Designing a nanobody against an ImmA/IrrE family metallo-endopeptidase

The target is an ImmA/IrrE family metallo-endopeptidase from Betaproteobacteria: MISEQCGEFSEQYFLRGQRVAPVNQSDIEFYARRLCKLLQLNSKKHISVLEAIENLRAHHGIPLDLDPIEDEKWELYGIAEALCEPSTMTIVMPNTLYVRMAENDPEALFVLFHELGHIFLSHKPVLHFKRDTAAVQEEDSEWQADVFATAALQAIFPKGLPKQLNLF

The starting nanobody, numbered sequentially along its chain, is: EVQLVESGGGLVQPGGSLRLSCTASGMLDFIVKMGWYRQAPGNQRELAATIKHNGSANYADSVKGRFTISRDKNTVYLQMNSLKPEDTAVYYCHLLILNKDGTLTFYWGQGTQVTVSS

This is the structural model for those sequences.
Amino acid sequence: MISEQCGEFSEQYFLRGQRVAPVNQSDIEFYARRLCKLLQLNSKKHISVLEAIENLRAHHGIPLDLDPIEDEKWELYGIAEALCEPSTMTIVMPNTLYVRMAENDPEALFVLFHELGHIFLSHKPVLHFKRDTAAVQEEDSEWQADVFATAALQAIFPKGLPKQLNLF
Amino acid sequence: EVQLVESGGGLVQPGGSLRLSCTASGMLDFIVKMGWYRQAPGNQRELAATIKHNGSANYADSVKGRFTISRDKNTVYLQMNSLKPEDTAVYYCHLLILNKDGTLTFYWGQGTQVTVSS
């Protein structure tokens, strides 16, 4: 912590998402790798990632709900690539993206694991944050979900991700 | 402002039936799904049943075959048959909306008590 930095207010972290309980990067990566191991996604090339995730309910009692919406309706209402409601473990996405997830498209899978990050990191706004403290990166739900997705994709594609993905 | 109005709870003997209803009103952009969660004393709130915008339904294993969820426009119904004492809970209507600004918003009803007692 550098107390002598000039422009301290202009150098404060600005949340991309909701402010949540802090989690450091290594813990997030651990959780992501544990999920991928549970799904048996590490080196098995023939396993559909989407099928493994949809089987979480049957095999592990995890009531995850993936809810594709007609692309035309998504265009009227949706702005993001996908959306997550963690309290009900629901991920909503356009049907075109769902199809790409079924094809193990790395860009589509990144979106999927970003939303799964919100679910498995239990993202809810913390109702009693001390209002006089500045947020830090480890309290940003979007940063946490990006770290989660990056670690998951590294586990799924250990030989490397496509360069154009440019994960951040 | 979105409002959820629940009805249909009450006291029933084991083996009996109840029908819950929940009507959503207000500024409803796109209803992704509606449904029911339940919470027994001392337990966490859990899914009972949901119905999606495309008409497909999800049920908890504990209620499959006994509960039927259906939807007519902005009203969701839960037909609960062959009720057991373990179905005793507060049942909360749930609504998930995709808003025109690209956000998801969920709403809970006030809850309705269902008591199955001999």

All structures here are computer-generated, and the effects on binding are predicted from them rather than measured.

What does L98M do in the binder's CDR3?

Result: Computed binding goes down. Neither the starting leucine nor the more flexible methionine gives a reliable placement on the target, so no contact can explain the difference. The starting design remains the incumbent, the best so far.

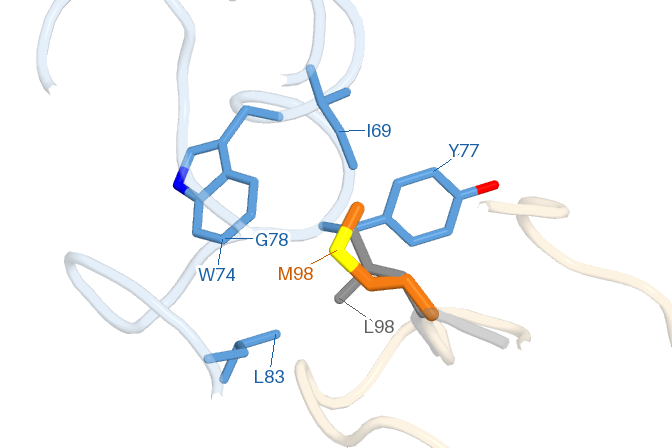
L98M near target I69, W74, Y77, G78 and L83, with the old side chain gray, the new one orange and target residues blue. Dashes in these pictures mark polar contacts in a single prediction; the description keeps to bonds found in a majority of the models.

How does D101I, also in CDR3, fare?

Result: The variant is less likely to bind, by the model. A hydrophobic side chain replaces an acid, but the docking stays uncertain and offers no reason for the loss.

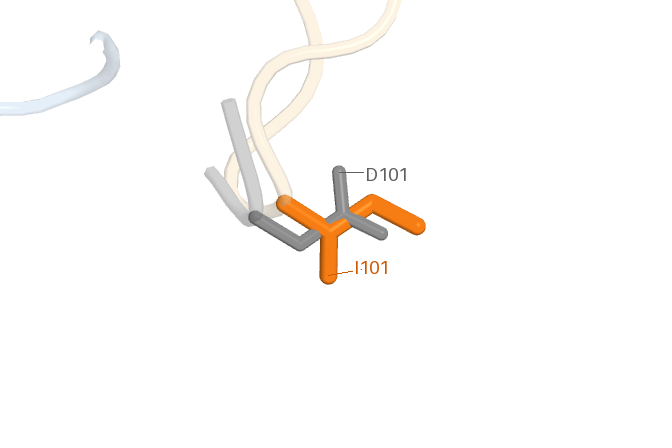
D101I, with no target residue near enough to draw.

What about D29Y in CDR1?

Result: Computed binding falls. With aspartate or tyrosine, the model cannot settle where the nanobody sits, so the cause is unknown. The incumbent stays.

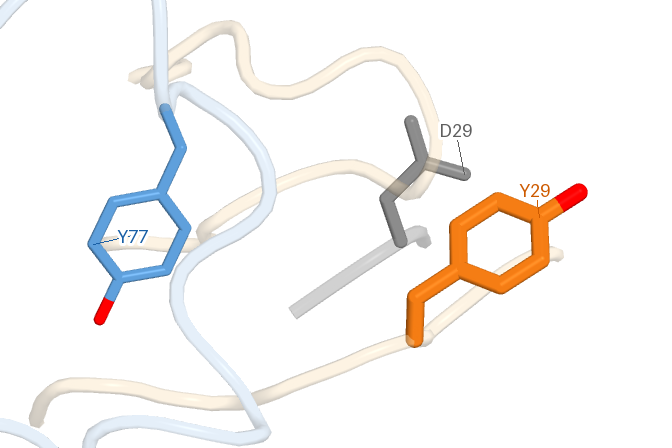
D29Y and target Y77.

What happens with N58F in CDR2?

Result: By the model, this variant is more likely to bind, and it becomes the incumbent. The previously uncertain complex now has a defined arrangement, with F58 resting against R57 in a target helix. An aromatic ring can lie along an arginine side chain, which may help anchor the nanobody.

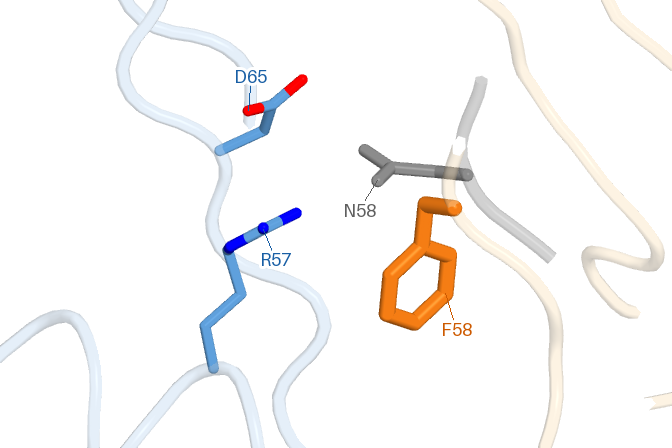
N58F with target R57 and D65.

What is the effect of L96I in CDR3?

Result: Computed binding drops sharply, and leucine stays. L96 lies against target strand residues E85 and T90, whereas with isoleucine the whole placement becomes unreliable. The two side chains are equal in size, so branching next to the backbone may be the problem.

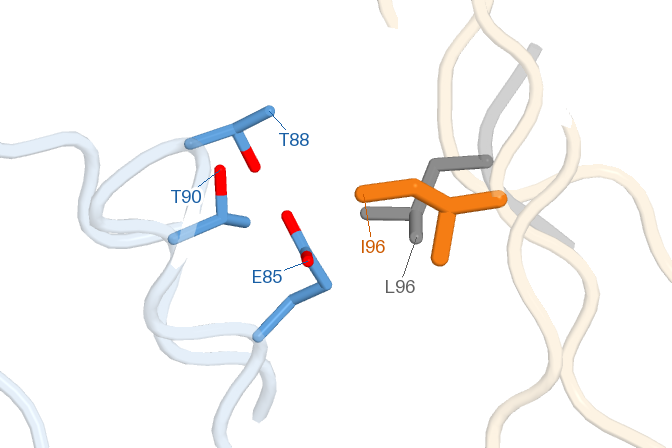
L96I with target E85, T88 and T90.

How does K100G in CDR3 compare?

Result: Computed binding is about the same, and the change is not kept. K100 leans on target Y77, which glycine only grazes, and binder F30 also loses touch with that tyrosine. These contacts seem to contribute little.

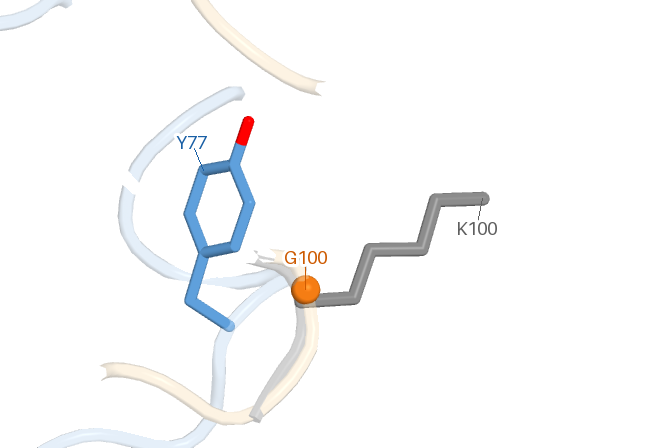
K100G and target Y77.

What does D101T do next door?

Result: The variant is about as likely to bind, by the model, so aspartate remains. Both side chains merely brush target Y77 and I79, suggesting a position at the rim of the interface.

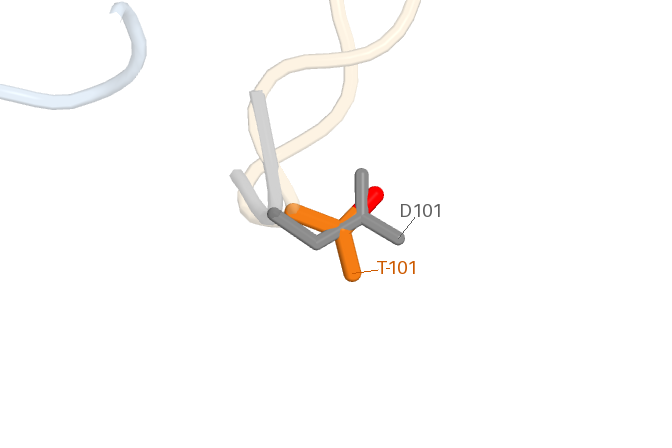
D101T, with no target residue near enough to draw.

What follows from F106N in CDR3?

Result: Computed binding goes up, making N58F+F106N the incumbent. Phenylalanine rests against target E85 and S87. Asparagine stays against E85 and hydrogen-bonds to both, so a compact amide appears to suit this polar patch better than a nonpolar ring.

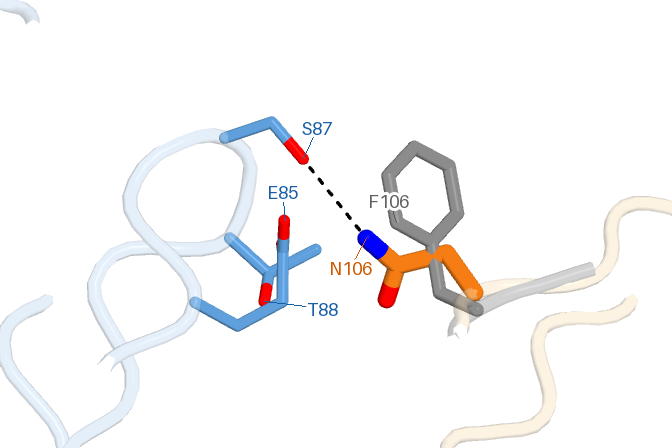
F106N with target E85, S87 and T88.

How does K33N in CDR1 perform?

Result: It is less likely to bind, by the model, and is dropped. K33 forms a salt bridge with target D65 and both hydrogen-bonds to and lies against T90. The shorter, neutral asparagine only skims D65, D67 and T90. Binder Y37 gains contact with target T88, but that apparently cannot replace the lysine's reach and charge.

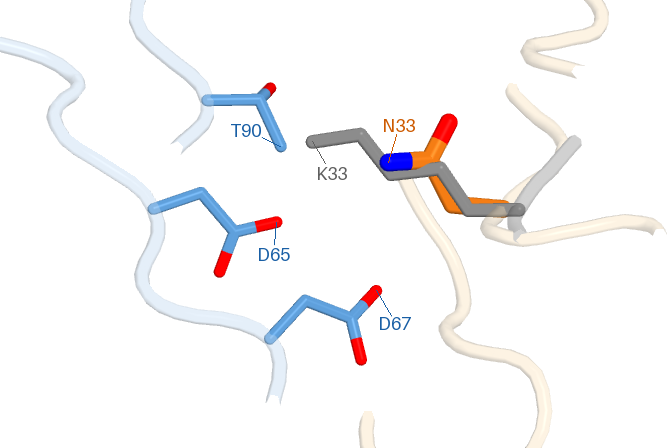
K33N with target D65, D67 and T90.

What about F30W, also in CDR1?

Result: Computed binding declines, so phenylalanine stays. F30 sits against target I69, K73 and Y77, while tryptophan keeps only I69 and K73. Binder V32 gains contact with target V92, and binder L47 and F58 with target P63. However, binder K52 loses its salt bridge to target D65, and binder H53 its hydrogen bond to the target's P68 backbone. The larger ring may shift the nanobody at the expense of polar contacts.

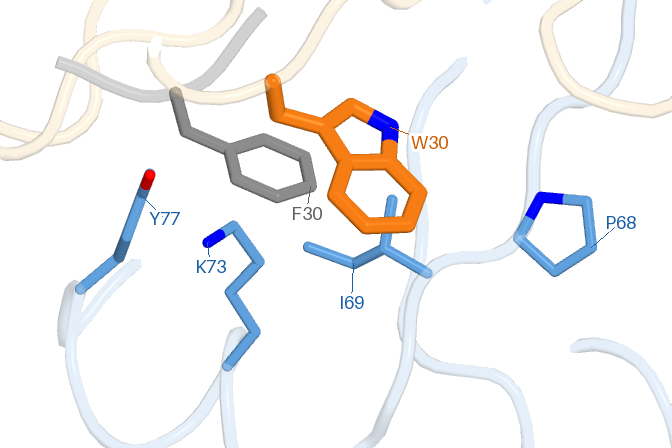
F30W with target P68, I69, K73 and Y77.

What does K52N do in CDR2?

Result: The variant is far more likely to bind, by the model, and N58F+F106N+K52N takes over as incumbent. Lysine makes a salt bridge to target D65 and a hydrogen bond to the L66 backbone. Asparagine instead hydrogen-bonds to D65, and it still lies against D67.

Elsewhere, binder N54 gains a hydrogen bond to target D67, binder K33 gains one to the target's T88 backbone, and binder L47 meets target P63, while binder H94 leaves T88. Since K33 already pairs with D65, another lysine may crowd the site, and the shorter amide may let the loops seat better.

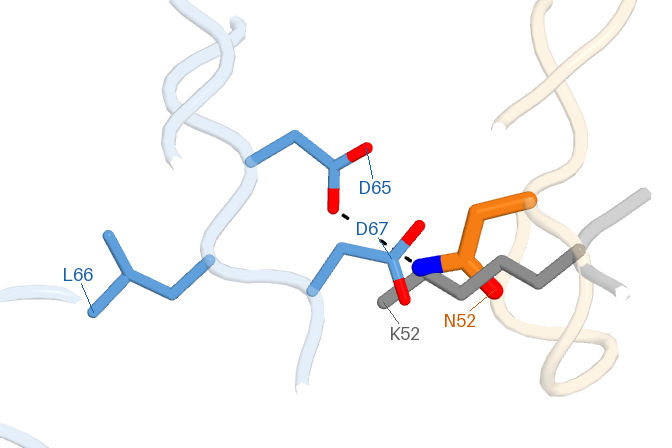
K52N with target D65, L66 and D67.

How does L96A in CDR3 fare?

Result: Computed binding goes down, and the incumbent stands. Leucine covers target E85 and T90, but alanine makes no lasting contact. Together with L96I, this suggests that both the size and the shape of leucine matter.

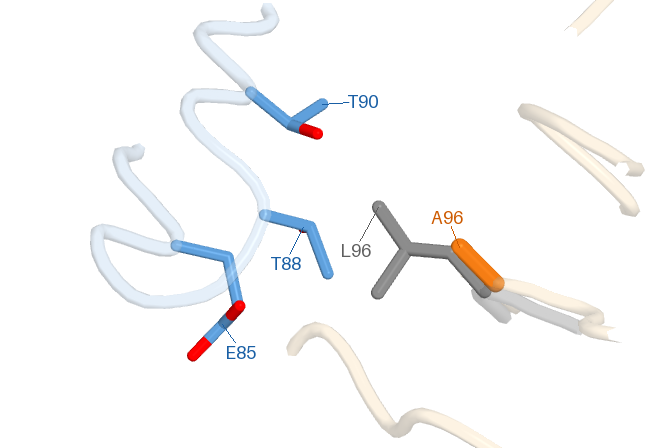
L96A with target E85, T88 and T90.

What is the effect of N106R in CDR3?

Result: By the model, the variant is far less likely to bind, and it is discarded. In the incumbent, N106 hydrogen-bonds to target E85. Arginine makes a salt bridge there, presses against E85 and T88, and hydrogen-bonds to S87, while binder K100 gains contact with target Y77. Yet binder K33 loses its bond to the target's T88 backbone, and binder L98 leaves target I79. The long side chain may push its neighbors out of place despite the complementary charge.

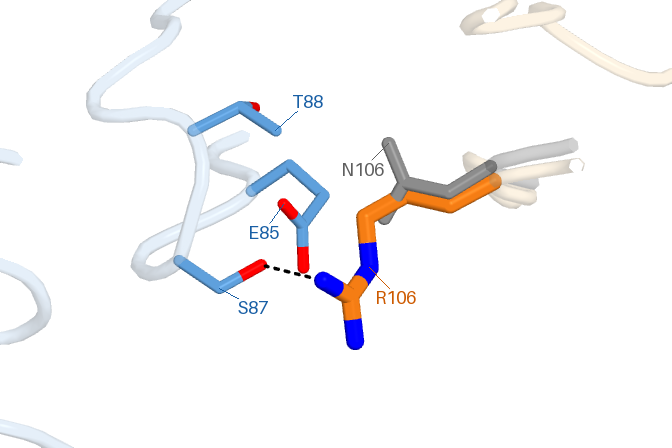
N106R with target E85, S87 and T88.

What happens with A57E in CDR2?

Result: Computed binding holds level, and alanine is retained. Alanine only grazes target R57. Glutamate makes a backbone hydrogen bond to it but no salt bridge, so the added charge appears to go unused.

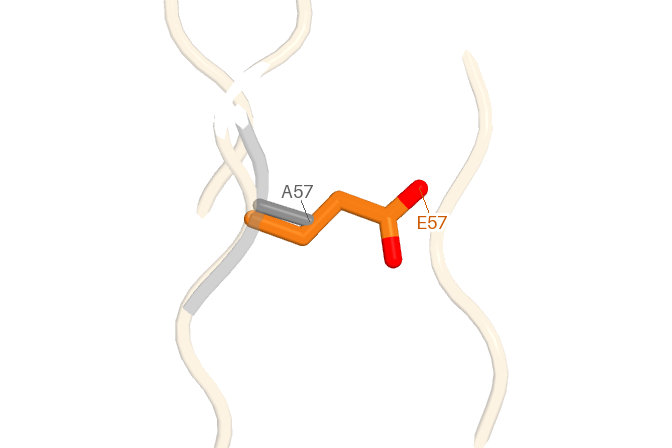
A57E, with no target residue near enough to draw.

How does K100L in CDR3 compare?

Result: The model finds it about as likely to bind, and it is not adopted. Lysine now just brushes target Y77. Leucine settles against the ring, but binder L98 loses target I79. As with glycine, the side chain here seems to matter little.

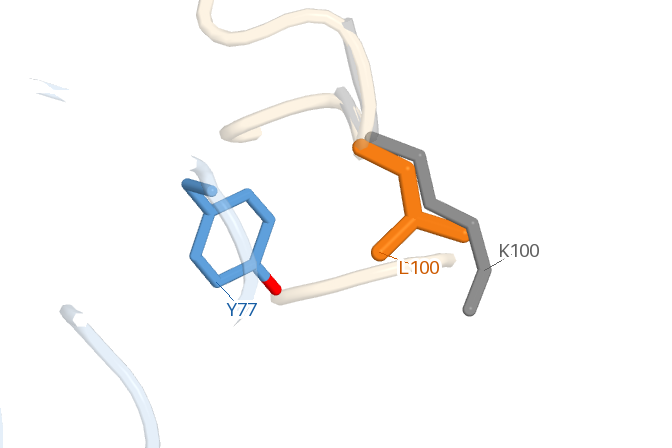
K100L and target Y77.

What does N54G do in CDR2?

Result: Computed binding is essentially unchanged, and the incumbent stays. N54 hydrogen-bonds to target D67 and the P68 backbone, whereas glycine holds no stable contact. Binder A57 gains a backbone hydrogen bond to target R57, which may compensate, or the lost bonds may simply be worth little.

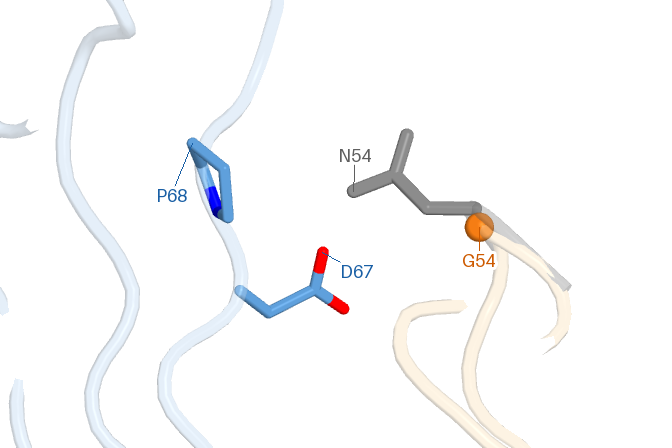
N54G with target D67 and P68.

What about N106I in CDR3?

Result: The variant is less likely to bind, by the model, so asparagine stays. Isoleucine rests against target E85 and T88, and binder K100 gains contact with target Y77, but the hydrogen bond to E85 is gone. Like phenylalanine, a nonpolar side chain seems a poorer partner for this acid.

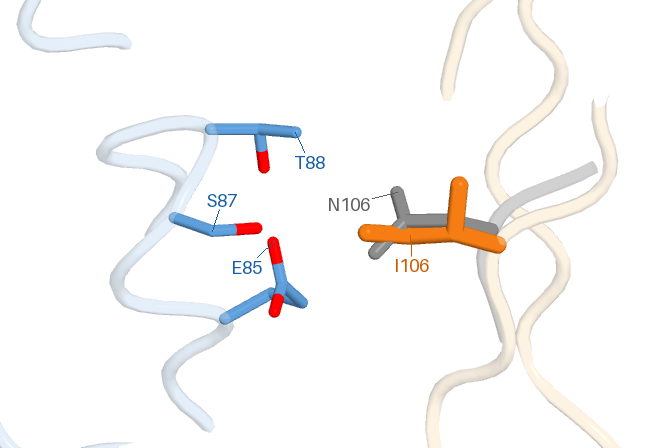
N106I with target E85, S87 and T88.

How does D29R in CDR1 perform?

Result: Computed binding barely moves, and the change is not kept. Aspartate and arginine both only skim target Y77, which probably explains why reversing the charge has so little effect.

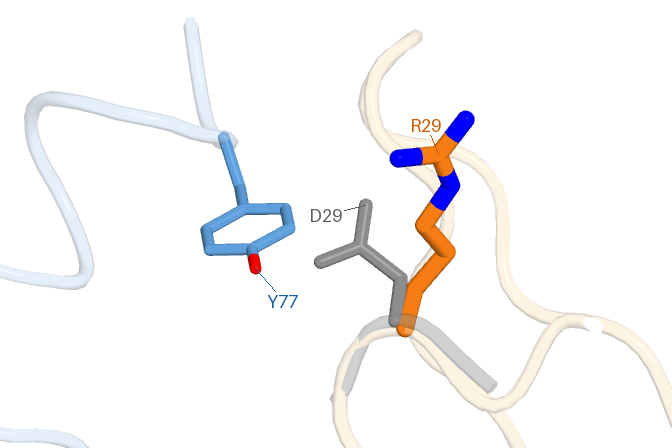
D29R and target Y77.

The best design overall is K52N+N58F+F106N. It is far more likely to bind than the start, by the model, and its interface is predicted with confidence.

Its sequence is: EVQLVESGGGLVQPGGSLRLSCTASGMLDFIVKMGWYRQAPGNQRELAATINHNGSAFYADSVKGRFTISRDKNTVYLQMNSLKPEDTAVYYCHLLILNKDGTLTNYWGQGTQVTVSS

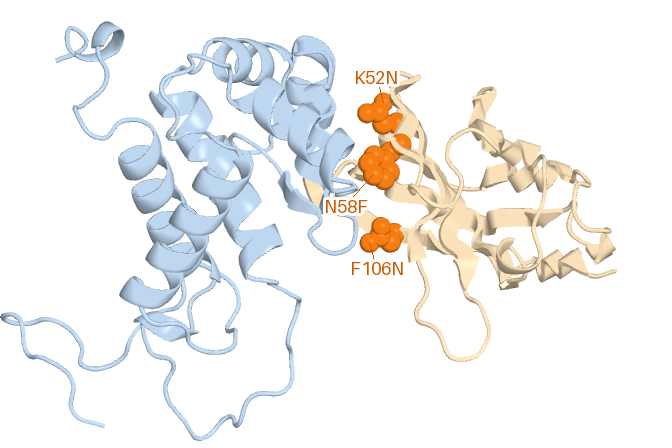
The final complex, with the target pale blue, the binder pale orange and the changed side chains as orange spheres.

What does this target want from a binder? Along its acidic strand, the predictions favor a long, positive side chain at binder position 33, reaching target D65, T88 and T90, and a short, neutral amide at 52, against D65 and D67. Binder H53 adds hydrogen bonds to target D67 and P68, though it is never varied. At binder 106, they favor asparagine bonding to target E85 over phenylalanine, isoleucine or arginine.

Around these polar contacts, the predictions favor well-fitted hydrophobic side chains. Binder F58 covers target R57, G61, I62 and P63, binder F30 meets target I69 and K73, and binder L96 lies on target E85 and T90. Further packing comes from binder L98 on target Y77 and I79, and from the untested V32, L47 and L104 on target V92, P63, L83 and E85.

The predictions argue against enlarging F30 to tryptophan, shortening K33, and shrinking or reshaping L96. They also warn against adding positive charge just because an acid is near, since asparagine beats lysine at 52 and arginine at 106. Once the nanobody has a defined placement, the changes tried at 29, 54, 57, 100 and 101 make little computed difference.